Side-chain swaps in a nanobody directed at holo-[acyl-carrier-protein] synthase

The nanobody covers a largely helical surface of bacterial holo-[acyl-carrier-protein] synthase, together with short stretches of adjoining loop. Charged, polar and hydrophobic side chains lie close together there. All structures here are modeled, so every effect on binding is a prediction and not a measurement.

Target sequence: MIILNNFYPGVDIVDVDRIKSSIEKYQDKFLSKVFNKEEQDYCNSKSNPFIHFSGKFAAKEAVMKAVYSSKKLNSISFKDISIINDKNGVPIVFINGNSEKSINISISHTNDQAIAFAILKEK

Starting nanobody (VHH) sequence: QLQLVESGGGLVQAGGSLRLSCTASGSARWMGWFRQGPGKEREFVASIRLSDGTTYYVDSVKGRFTISRDNAKNTLYLQMNSLKSEDTAVYYCAASRGATLHVNPHWGKGTRVTVSS

Here is the predicted structure of the unmutated complex.
């Protein structure tokens, strides 16, 4: 797109029931593969943790899609990406433990689905 | 064989306190409390991991409710302070051997808490 040079979007939609089923079936293996402790603590303090796990999962997928579209990195995995909420509840992207200012995200959900949008601004 | 028996429910005035108890006949990895208000779905309240005492609370009860356990008596407690009318519900003790309390939980029969204005 001529108008959107240096911006690379990623979007992902996740069914909450599929994330719930993965957690129920694979338990610690799935949780530790996809989420760090801070992310798990956040989700486990919510009235329906599965919605919030799904939101962070969708956010990580959206980030990976944005990064892939930019062709800046070969690949990144779930374990490299952390979605940490600040004091105001705003989700912030961390890559390998460092705040990634070039990527902004937004997450929304219903009881049944979570959606996340990521946008990477290349310098 | 995991059996959970709740007690301690009752009628209490807003601003008051109540302590719920749950005795367990068996072992679990997590124990905790859920509640179900009139016409609502059952919702998570608090949990504790029995190995290390790690606790989680839903935001609406943080600072007011405290979950604890007496290992010698295999008894779980929920101390509820500064009670509000929205805390009115049937409170269910729950236990799980899974990765979190929300994985394949076993339920007690519940104890009713009514908070009057």
């Amino acid at each position: 797109m001529i108008i959107l040079n240096n911006f690379y979007p990623g979007v992902d939609i996740v069914d909450v029931d599929r994330i719930k089923s993965s957690i129920e079936k694979y338990q610690d293996k799935f949780l530790s593969k996809v989420f760090n402790k801070e992310e798990q603590d956040y989700c486990n303090s919510k009235s329906n943790p599965f919605i919030h796990f799904s939101g962070k999962f969708a956010a990580k997928e959206a980030v990976m899609k944005a990064v892939y579209s930019s062709k800046k990195l070969n690949s990144i995995s779930f374990k490299d990406i952390s979605i940490i909420n600040d004091k105001n509840g705003v989700p912030i992207v961390f890559i390998n433990g460092n705040s990634e200012k070039s990527i902004n995200i937004s997450i929304s959900h219903t009881n049944d689905q979570a959606i996340a949008f990521a946008i990477l601004k290349e310098k | 064989q995991l059996q959970l028996v709740e007690s301690g429910g009752g009628l209490v005035q807003a601003g008051g306190s109540l302590r719920l108890s749950c005795t367990a006949s068996g072992s679990a990895r997590w124990m905790g409390w859920f509640r179900q208000g009139p016409g609502k779905e059952r919702e998570f309240v608090a949990s504790i991991r029995l190995s290390d005492g790690t606790t989680y609370y839903v935001d609406s009860v943080k600072g007011r409710f405290t979950i604890s356990r007496d290992n010698a008596k295999n008894t779980l407690y929920l101390q509820m302070n500064s009670l509000k009318s929205e805390d009115t519900a049937v409170y269910y003790c729950a236990a799980s051997r899974g990765a979190t309390l929300h994985v394949n939980p076993h339920w007690g029969k519940g104890t009713r808490v009514t908070v009057s204005s």

Residues are numbered sequentially along each chain, without an antibody numbering scheme. At the start, binder Arg29 and Asp59 form salt bridges with target Asp28 and Lys46, respectively. Binder Tyr56 hydrogen-bonds to target Asp41, and binder Phe44 and Val58 rest against target Ser47. From the nanobody's third hypervariable loop (CDR3), Ala99, His102 and Val103 reach the target around Gln27, Asp28, Pro49 and Phe50. Each mutant is built on and compared with the baseline, meaning the best design so far.

1. Should V103I be made, recognition of the target is predicted to continue essentially unaltered. Binder Val103 lies against target Gln27, whereas isoleucine, one carbon larger, meets the helical Glu24 instead. One contact appears to be traded for another of similar worth, and the starting design remains the baseline.

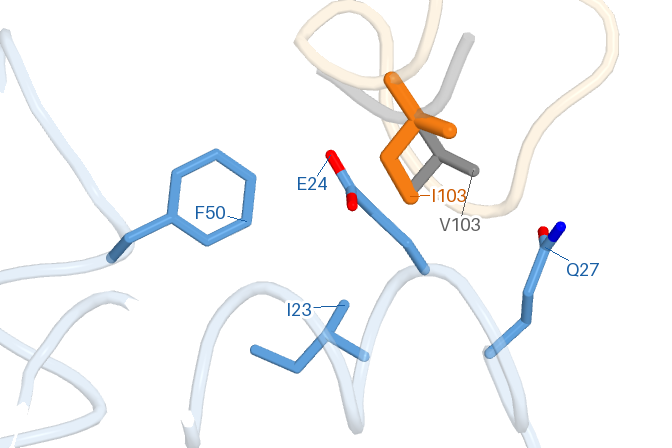
Close-up of V103I, with the old side chain in gray, the new one in orange and target Ile23, Glu24, Gln27 and Phe50 in blue. Here and below, any dashes link polar atoms that lie close in one sampled model; the text counts only contacts that most of the models share.

2. If A99S is engineered into this binder, the target is expected to find it a much looser partner. Binder Ala99 sits against target Gln27 and Asp28 and makes a backbone hydrogen bond to Gln27. With serine, the model gives no reliable binding arrangement. Serine adds only a hydroxyl, which suggests a site with little spare room or no partner for a polar group. Alanine stays.

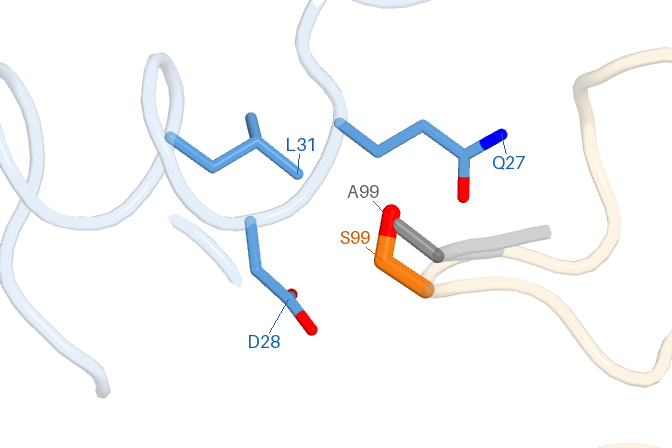
Close-up of A99S with target Gln27, Asp28 and Leu31.

3. R29L/A99L is computed to be highly unfavorable for binding. Leucine at binder position 29 cannot replace arginine's salt bridge to target Asp28, and leucine at 99 puts a bulky branch where a methyl group meets target Gln27 and Asp28. The mutant cannot be placed on the target with confidence. Either swap could be responsible, and neither is kept.

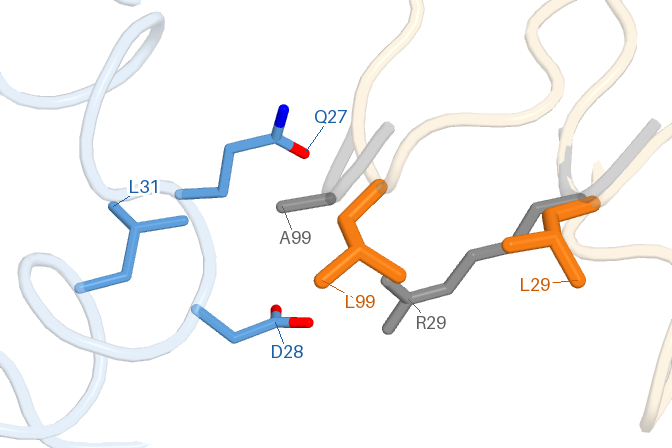
Close-up of R29L/A99L laid onto the earlier design's pose, with target Gln27, Asp28 and Leu31.

4. The S51G variant shows about the same predicted binding. Binder Ser51, in the second hypervariable loop (CDR2), has no persistent contact with the target, and neither does glycine. The side chain seems dispensable, but removing it offers no advantage, so the baseline is unchanged.

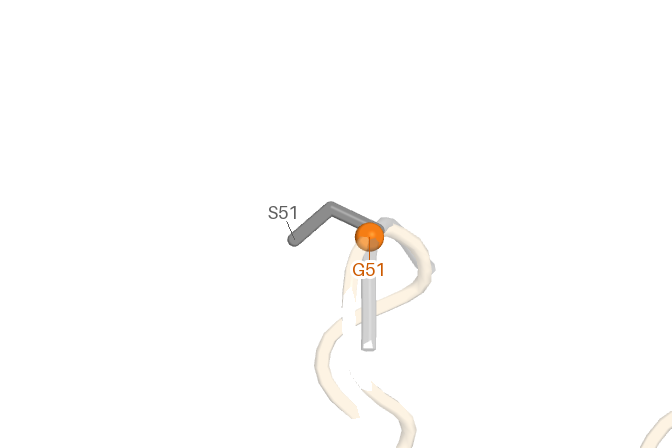
Close-up of S51G, with no target residue near enough to be drawn.

5. Should R29T be made, recognition of the target is expected to deteriorate sharply. Threonine is short and uncharged, so it cannot reproduce the salt bridge from binder Arg29 to the helical target residue Asp28, and the modeled complex becomes uncertain. This single swap suggests that the charge pair helps hold the nanobody in place. Arginine is retained.

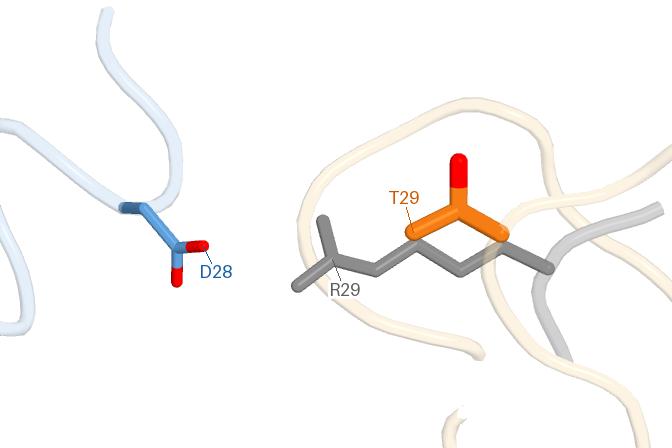
Close-up of R29T with target Asp28.

6. If T100L/V103I is engineered into this binder, the target is predicted to find it a much tighter partner. Binder Thr100 only grazes target Leu31 and Asn44, whereas Leu100 nestles against Leu31, Phe50 and Phe53. Binder position 103 exchanges target Gln27 for Ile23, Glu24 and Phe50. Elsewhere, binder His102 gains a hydrogen bond to the backbone of target Ser47, and binder Arg49 approaches the like-charged target Lys37. Binder Val58 and Ala99 lose touch with target Ser47 and Asp28, respectively. Burial of hydrophobic helix surface probably explains the gain. Because V103I alone is neutral, Leu100 appears decisive, although it may need Ile103 beside it. Both swaps enter the baseline.

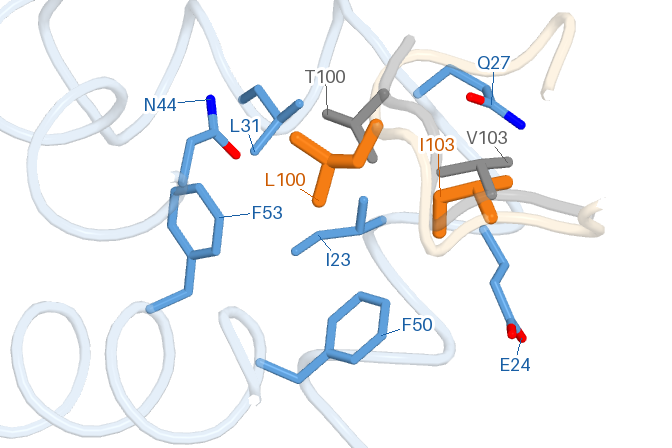
Close-up of T100L/V103I with target Ile23, Glu24, Gln27, Leu31, Asn44, Phe50 and Phe53.

7. I103W is strongly unfavorable for modeled binding. Binder Ile103 fits against target Ile23, Glu24 and Phe50, but with tryptophan no dependable docking emerges. As valine and isoleucine are both accommodated, the indole ring is probably too large for this site, however hydrophobic it is. Isoleucine stays.

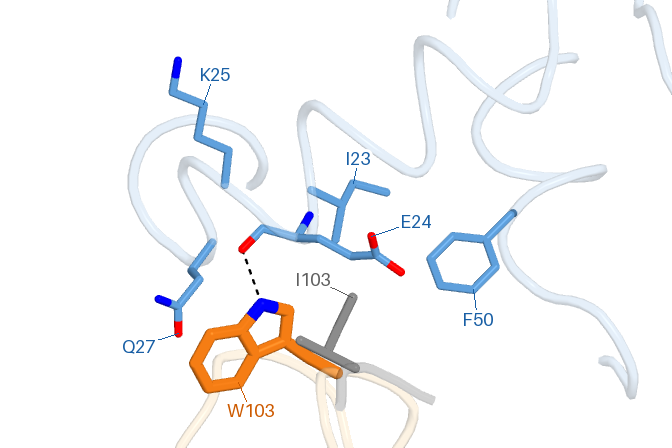
Close-up of I103W with target Ile23, Glu24, Lys25, Gln27 and Phe50.

8. The L100I/H102R variant shows poorer predicted binding. Binder Ile100 touches target Pro49 and Phe50 but misses Leu31 and Phe53, perhaps because it branches nearer the backbone than leucine does. Binder Arg102 still lies on target Pro49 and Phe50 but lacks histidine's hydrogen bond to the Ser47 backbone. The cost cannot be assigned to either swap alone, and both are dropped.

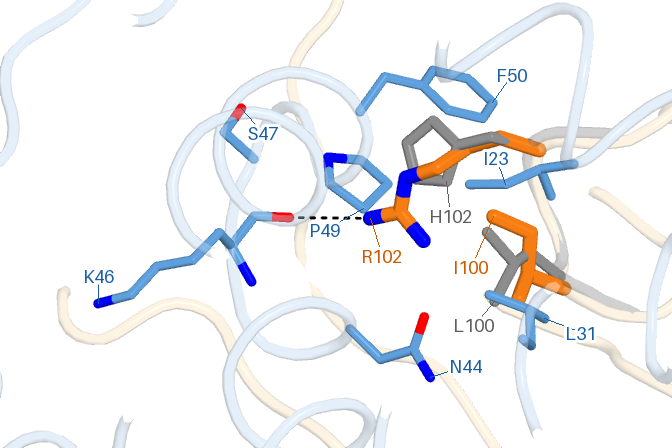
Close-up of L100I/H102R with target residues including Leu31, Ser47, Pro49 and Phe50.

9. Should H102I be made, recognition of the target is predicted to deteriorate greatly. Binder His102 rests on target Pro49 and Phe50 while hydrogen-bonding to the loop backbone at Ser47. Isoleucine leaves the binding mode unresolved. A side chain that is wholly nonpolar and branched at the beta carbon may be a poor match for this junction of loop and helix. Histidine is retained.

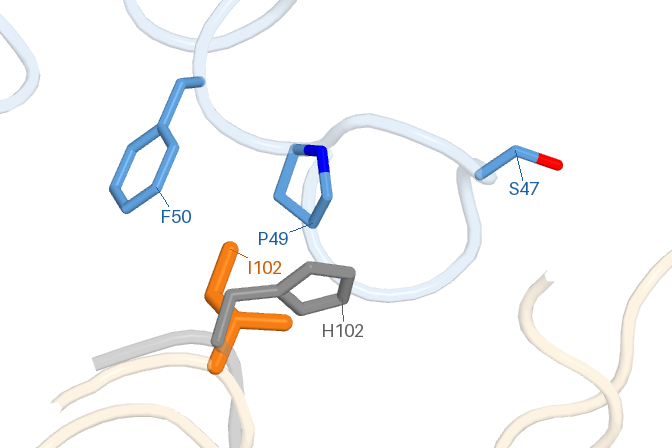
Close-up of H102I with target Ser47, Pro49 and Phe50.

10. With Y56S engineered into the binder, the target is expected to find it a far looser partner. Binder Tyr56 lies along target Asp41 and Asn44, about a helical turn apart, and hydrogen-bonds to Asp41. Serine makes no lasting contact. It also carries a hydroxyl, but apparently lacks the reach and packing surface of the aromatic ring. The swap is discarded.

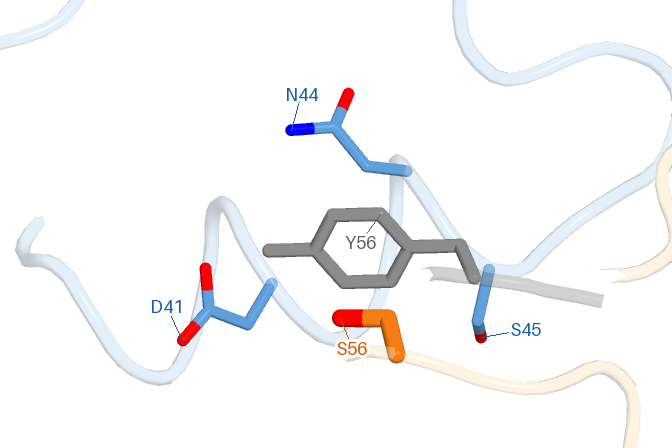
Close-up of Y56S with target Asp41, Asn44 and Ser45.

11. R29K/H102Q is roughly neutral for predicted binding. Binder Lys29 preserves the salt bridge to target Asp28, consistent with a need for positive charge on a long side chain. Binder Gln102 keeps the contacts with target Pro49 and Phe50 without bonding to the Ser47 backbone, so that hydrogen bond seems dispensable, at least in this pairing. The baseline keeps Arg29 and His102.

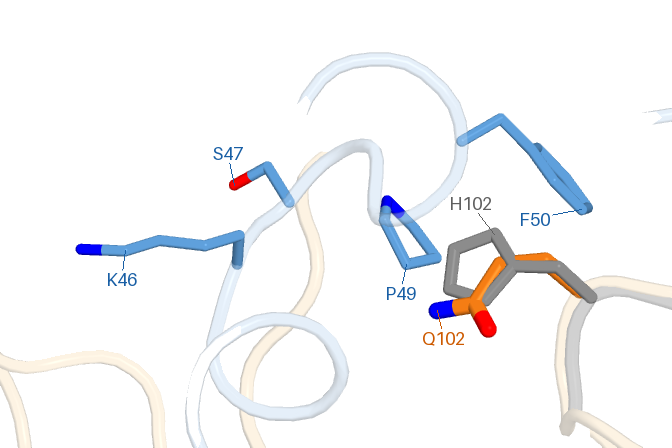
Close-up of H102Q with target Lys46, Ser47, Pro49 and Phe50.

12. The A99H variant shows much poorer computed binding. In the baseline, binder Ala99 sits against target Gln27 and makes a backbone hydrogen bond to it. Histidine yields no well-defined complex, plausibly because its ring prevents the close approach that such a bond requires. Alanine remains.

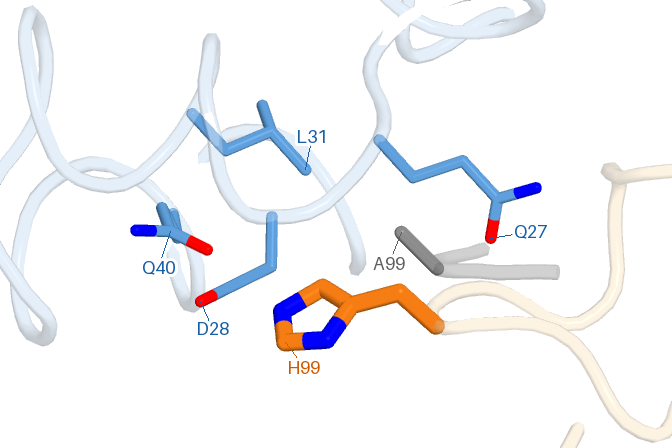
Close-up of A99H with target Gln27, Asp28, Leu31 and Gln40.

13. Should Y56T be made, recognition of the target is expected to deteriorate. Binder Thr56 touches target Ser45, giving up tyrosine's hydrogen bond to Asp41 and its packing along Asp41 and Asn44. Binder Phe44 also moves from target Ser47 to Ser45, and binder Leu100 loses target Phe50. The shorter side chain seems to let the wider interface shift, and it is not adopted.

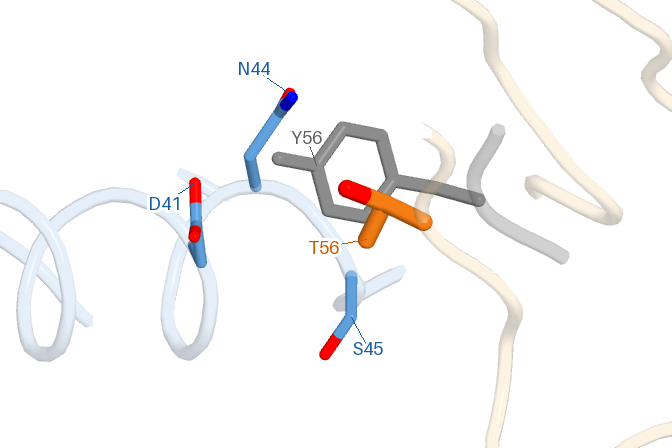
Close-up of Y56T with target Asp41, Asn44 and Ser45.

14. If A99N is engineered into this binder, the target is predicted to find it a much weaker partner. The snug contact and backbone hydrogen bond between binder Ala99 and target Gln27 give way to an uncertain placement. Asparagine, like serine, leucine and histidine, is larger than alanine, so crowding is the simplest common explanation. The baseline stands.

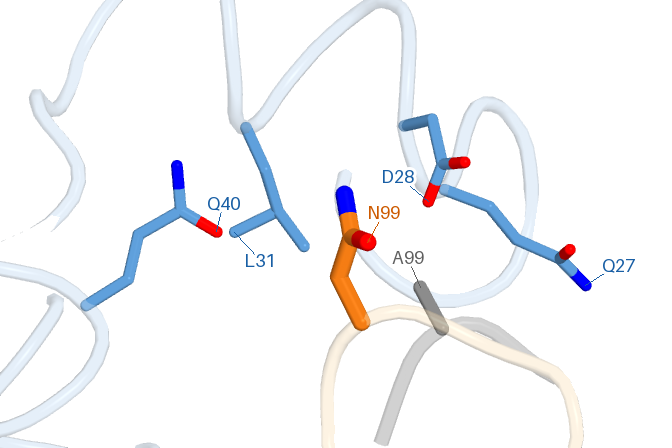
Close-up of A99N with target Gln27, Asp28, Leu31 and Gln40.

15. R97N is favorable for predicted binding. Neither arginine nor asparagine at this CDR3 position holds a contact with the target. Elsewhere, binder Val58 regains target Ser47, binder Leu100 trades target Leu31 for Pro49, and binder Arg49 is no longer close to target Lys37. An indirect effect on loop shape or charge repulsion is possible, but the contacts do not establish a cause. Asn97 joins the baseline.

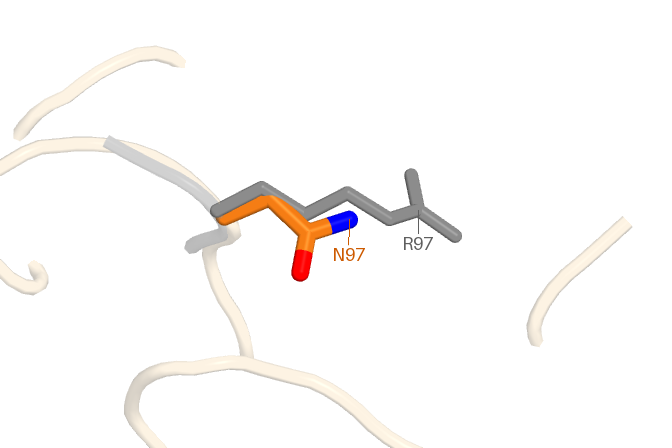
Close-up of R97N, with no target residue near enough to be drawn.

16. The Y56I variant shows far poorer modeled binding. Binder Ile56 meets target Asn44 and Ser45 but has neither tyrosine's contact with Asp41 nor its hydrogen bond. Target Ser47 also loses its contact with binder Phe44 and its backbone hydrogen bond with binder His102. Hydrophobic bulk alone appears unable to replace a long ring tipped with a hydroxyl. Tyrosine stays.

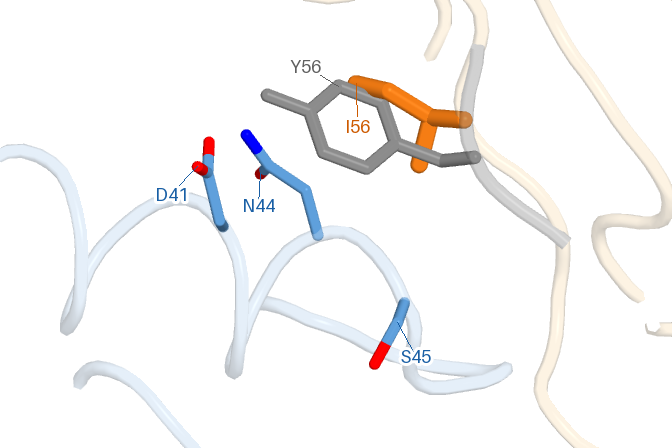
Close-up of Y56I with target Asp41, Asn44 and Ser45.

17. Should T54S be made, recognition of the target is predicted to improve. Binder position 54, in CDR2, makes no sustained target contact before or after the swap. Binder Leu100 returns from target Pro49 to Leu31, binder Val58 leaves target Ser47, and binder Arg49 again nears target Lys37. These shifts reverse those seen with R97N, yet both mutants improve, so the contacts do not readily explain either gain. Ser54 is carried forward.

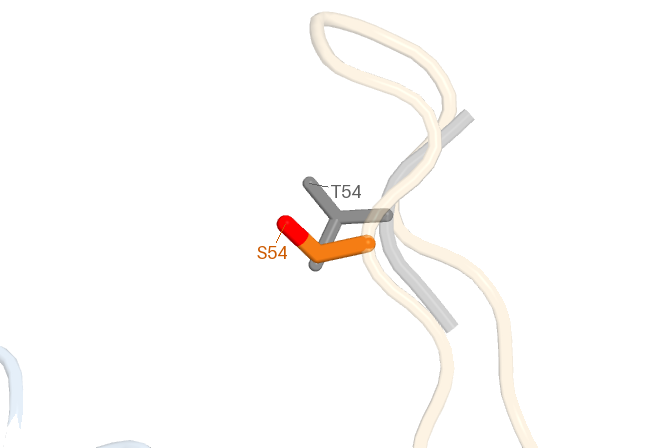
Close-up of T54S, with no target residue near enough to be drawn.

The best design overall is T54S/R97N/T100L/V103I. Its interface is modeled with confidence, and it is predicted to bind far better than the starting nanobody.

Final sequence: QLQLVESGGGLVQAGGSLRLSCTASGSARWMGWFRQGPGKEREFVASIRLSDGSTYYVDSVKGRFTISRDNAKNTLYLQMNSLKSEDTAVYYCAASNGALLHINPHWGKGTRVTVSS

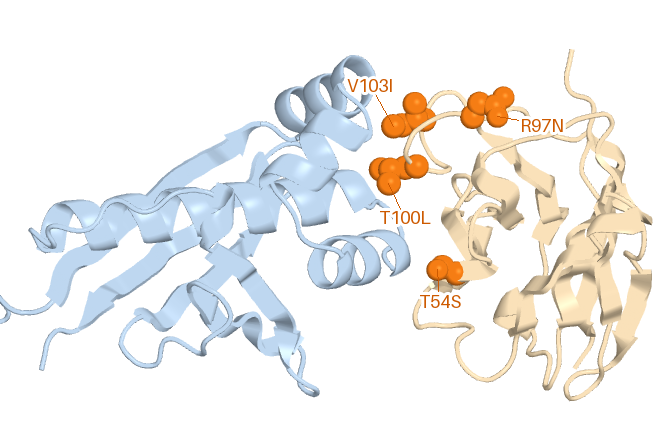
The whole final complex, with the target in pale blue, the binder in pale orange and the side chains that differ from the start as orange spheres.

Against this target, the predictions favor a binder that covers the hydrophobic helical patch with medium-sized aliphatic side chains. Leucine at binder position 100 reaches target Leu31, Phe50 and Phe53, while isoleucine at 103 accompanies it on target Ile23, Glu24 and Phe50. Next to them, the preferred residue at 99 is alanine, apparently small enough to allow the backbone hydrogen bond to target Gln27. Binder position 102 suits a polar side chain that can lie on target Pro49 and Phe50, either histidine or, as tested alongside Lys29, glutamine.

Around that patch, the predictions favor a long, positively charged side chain at binder position 29, facing target Asp28, and tyrosine at 56, spanning target Asp41 and Asn44. Binder Phe44 on target Ser47 and the salt bridge from binder Asp59 to target Lys46 appear in both the starting and final designs, although no swap tests them. Asparagine at 97 and serine at 54 help predicted binding without steady contacts of their own. The changes to avoid in the binder are loss of the charge at 29, short or aliphatic replacements at 56, anything larger than alanine at 99, isoleucine at 102 and a ring as large as tryptophan's at 103.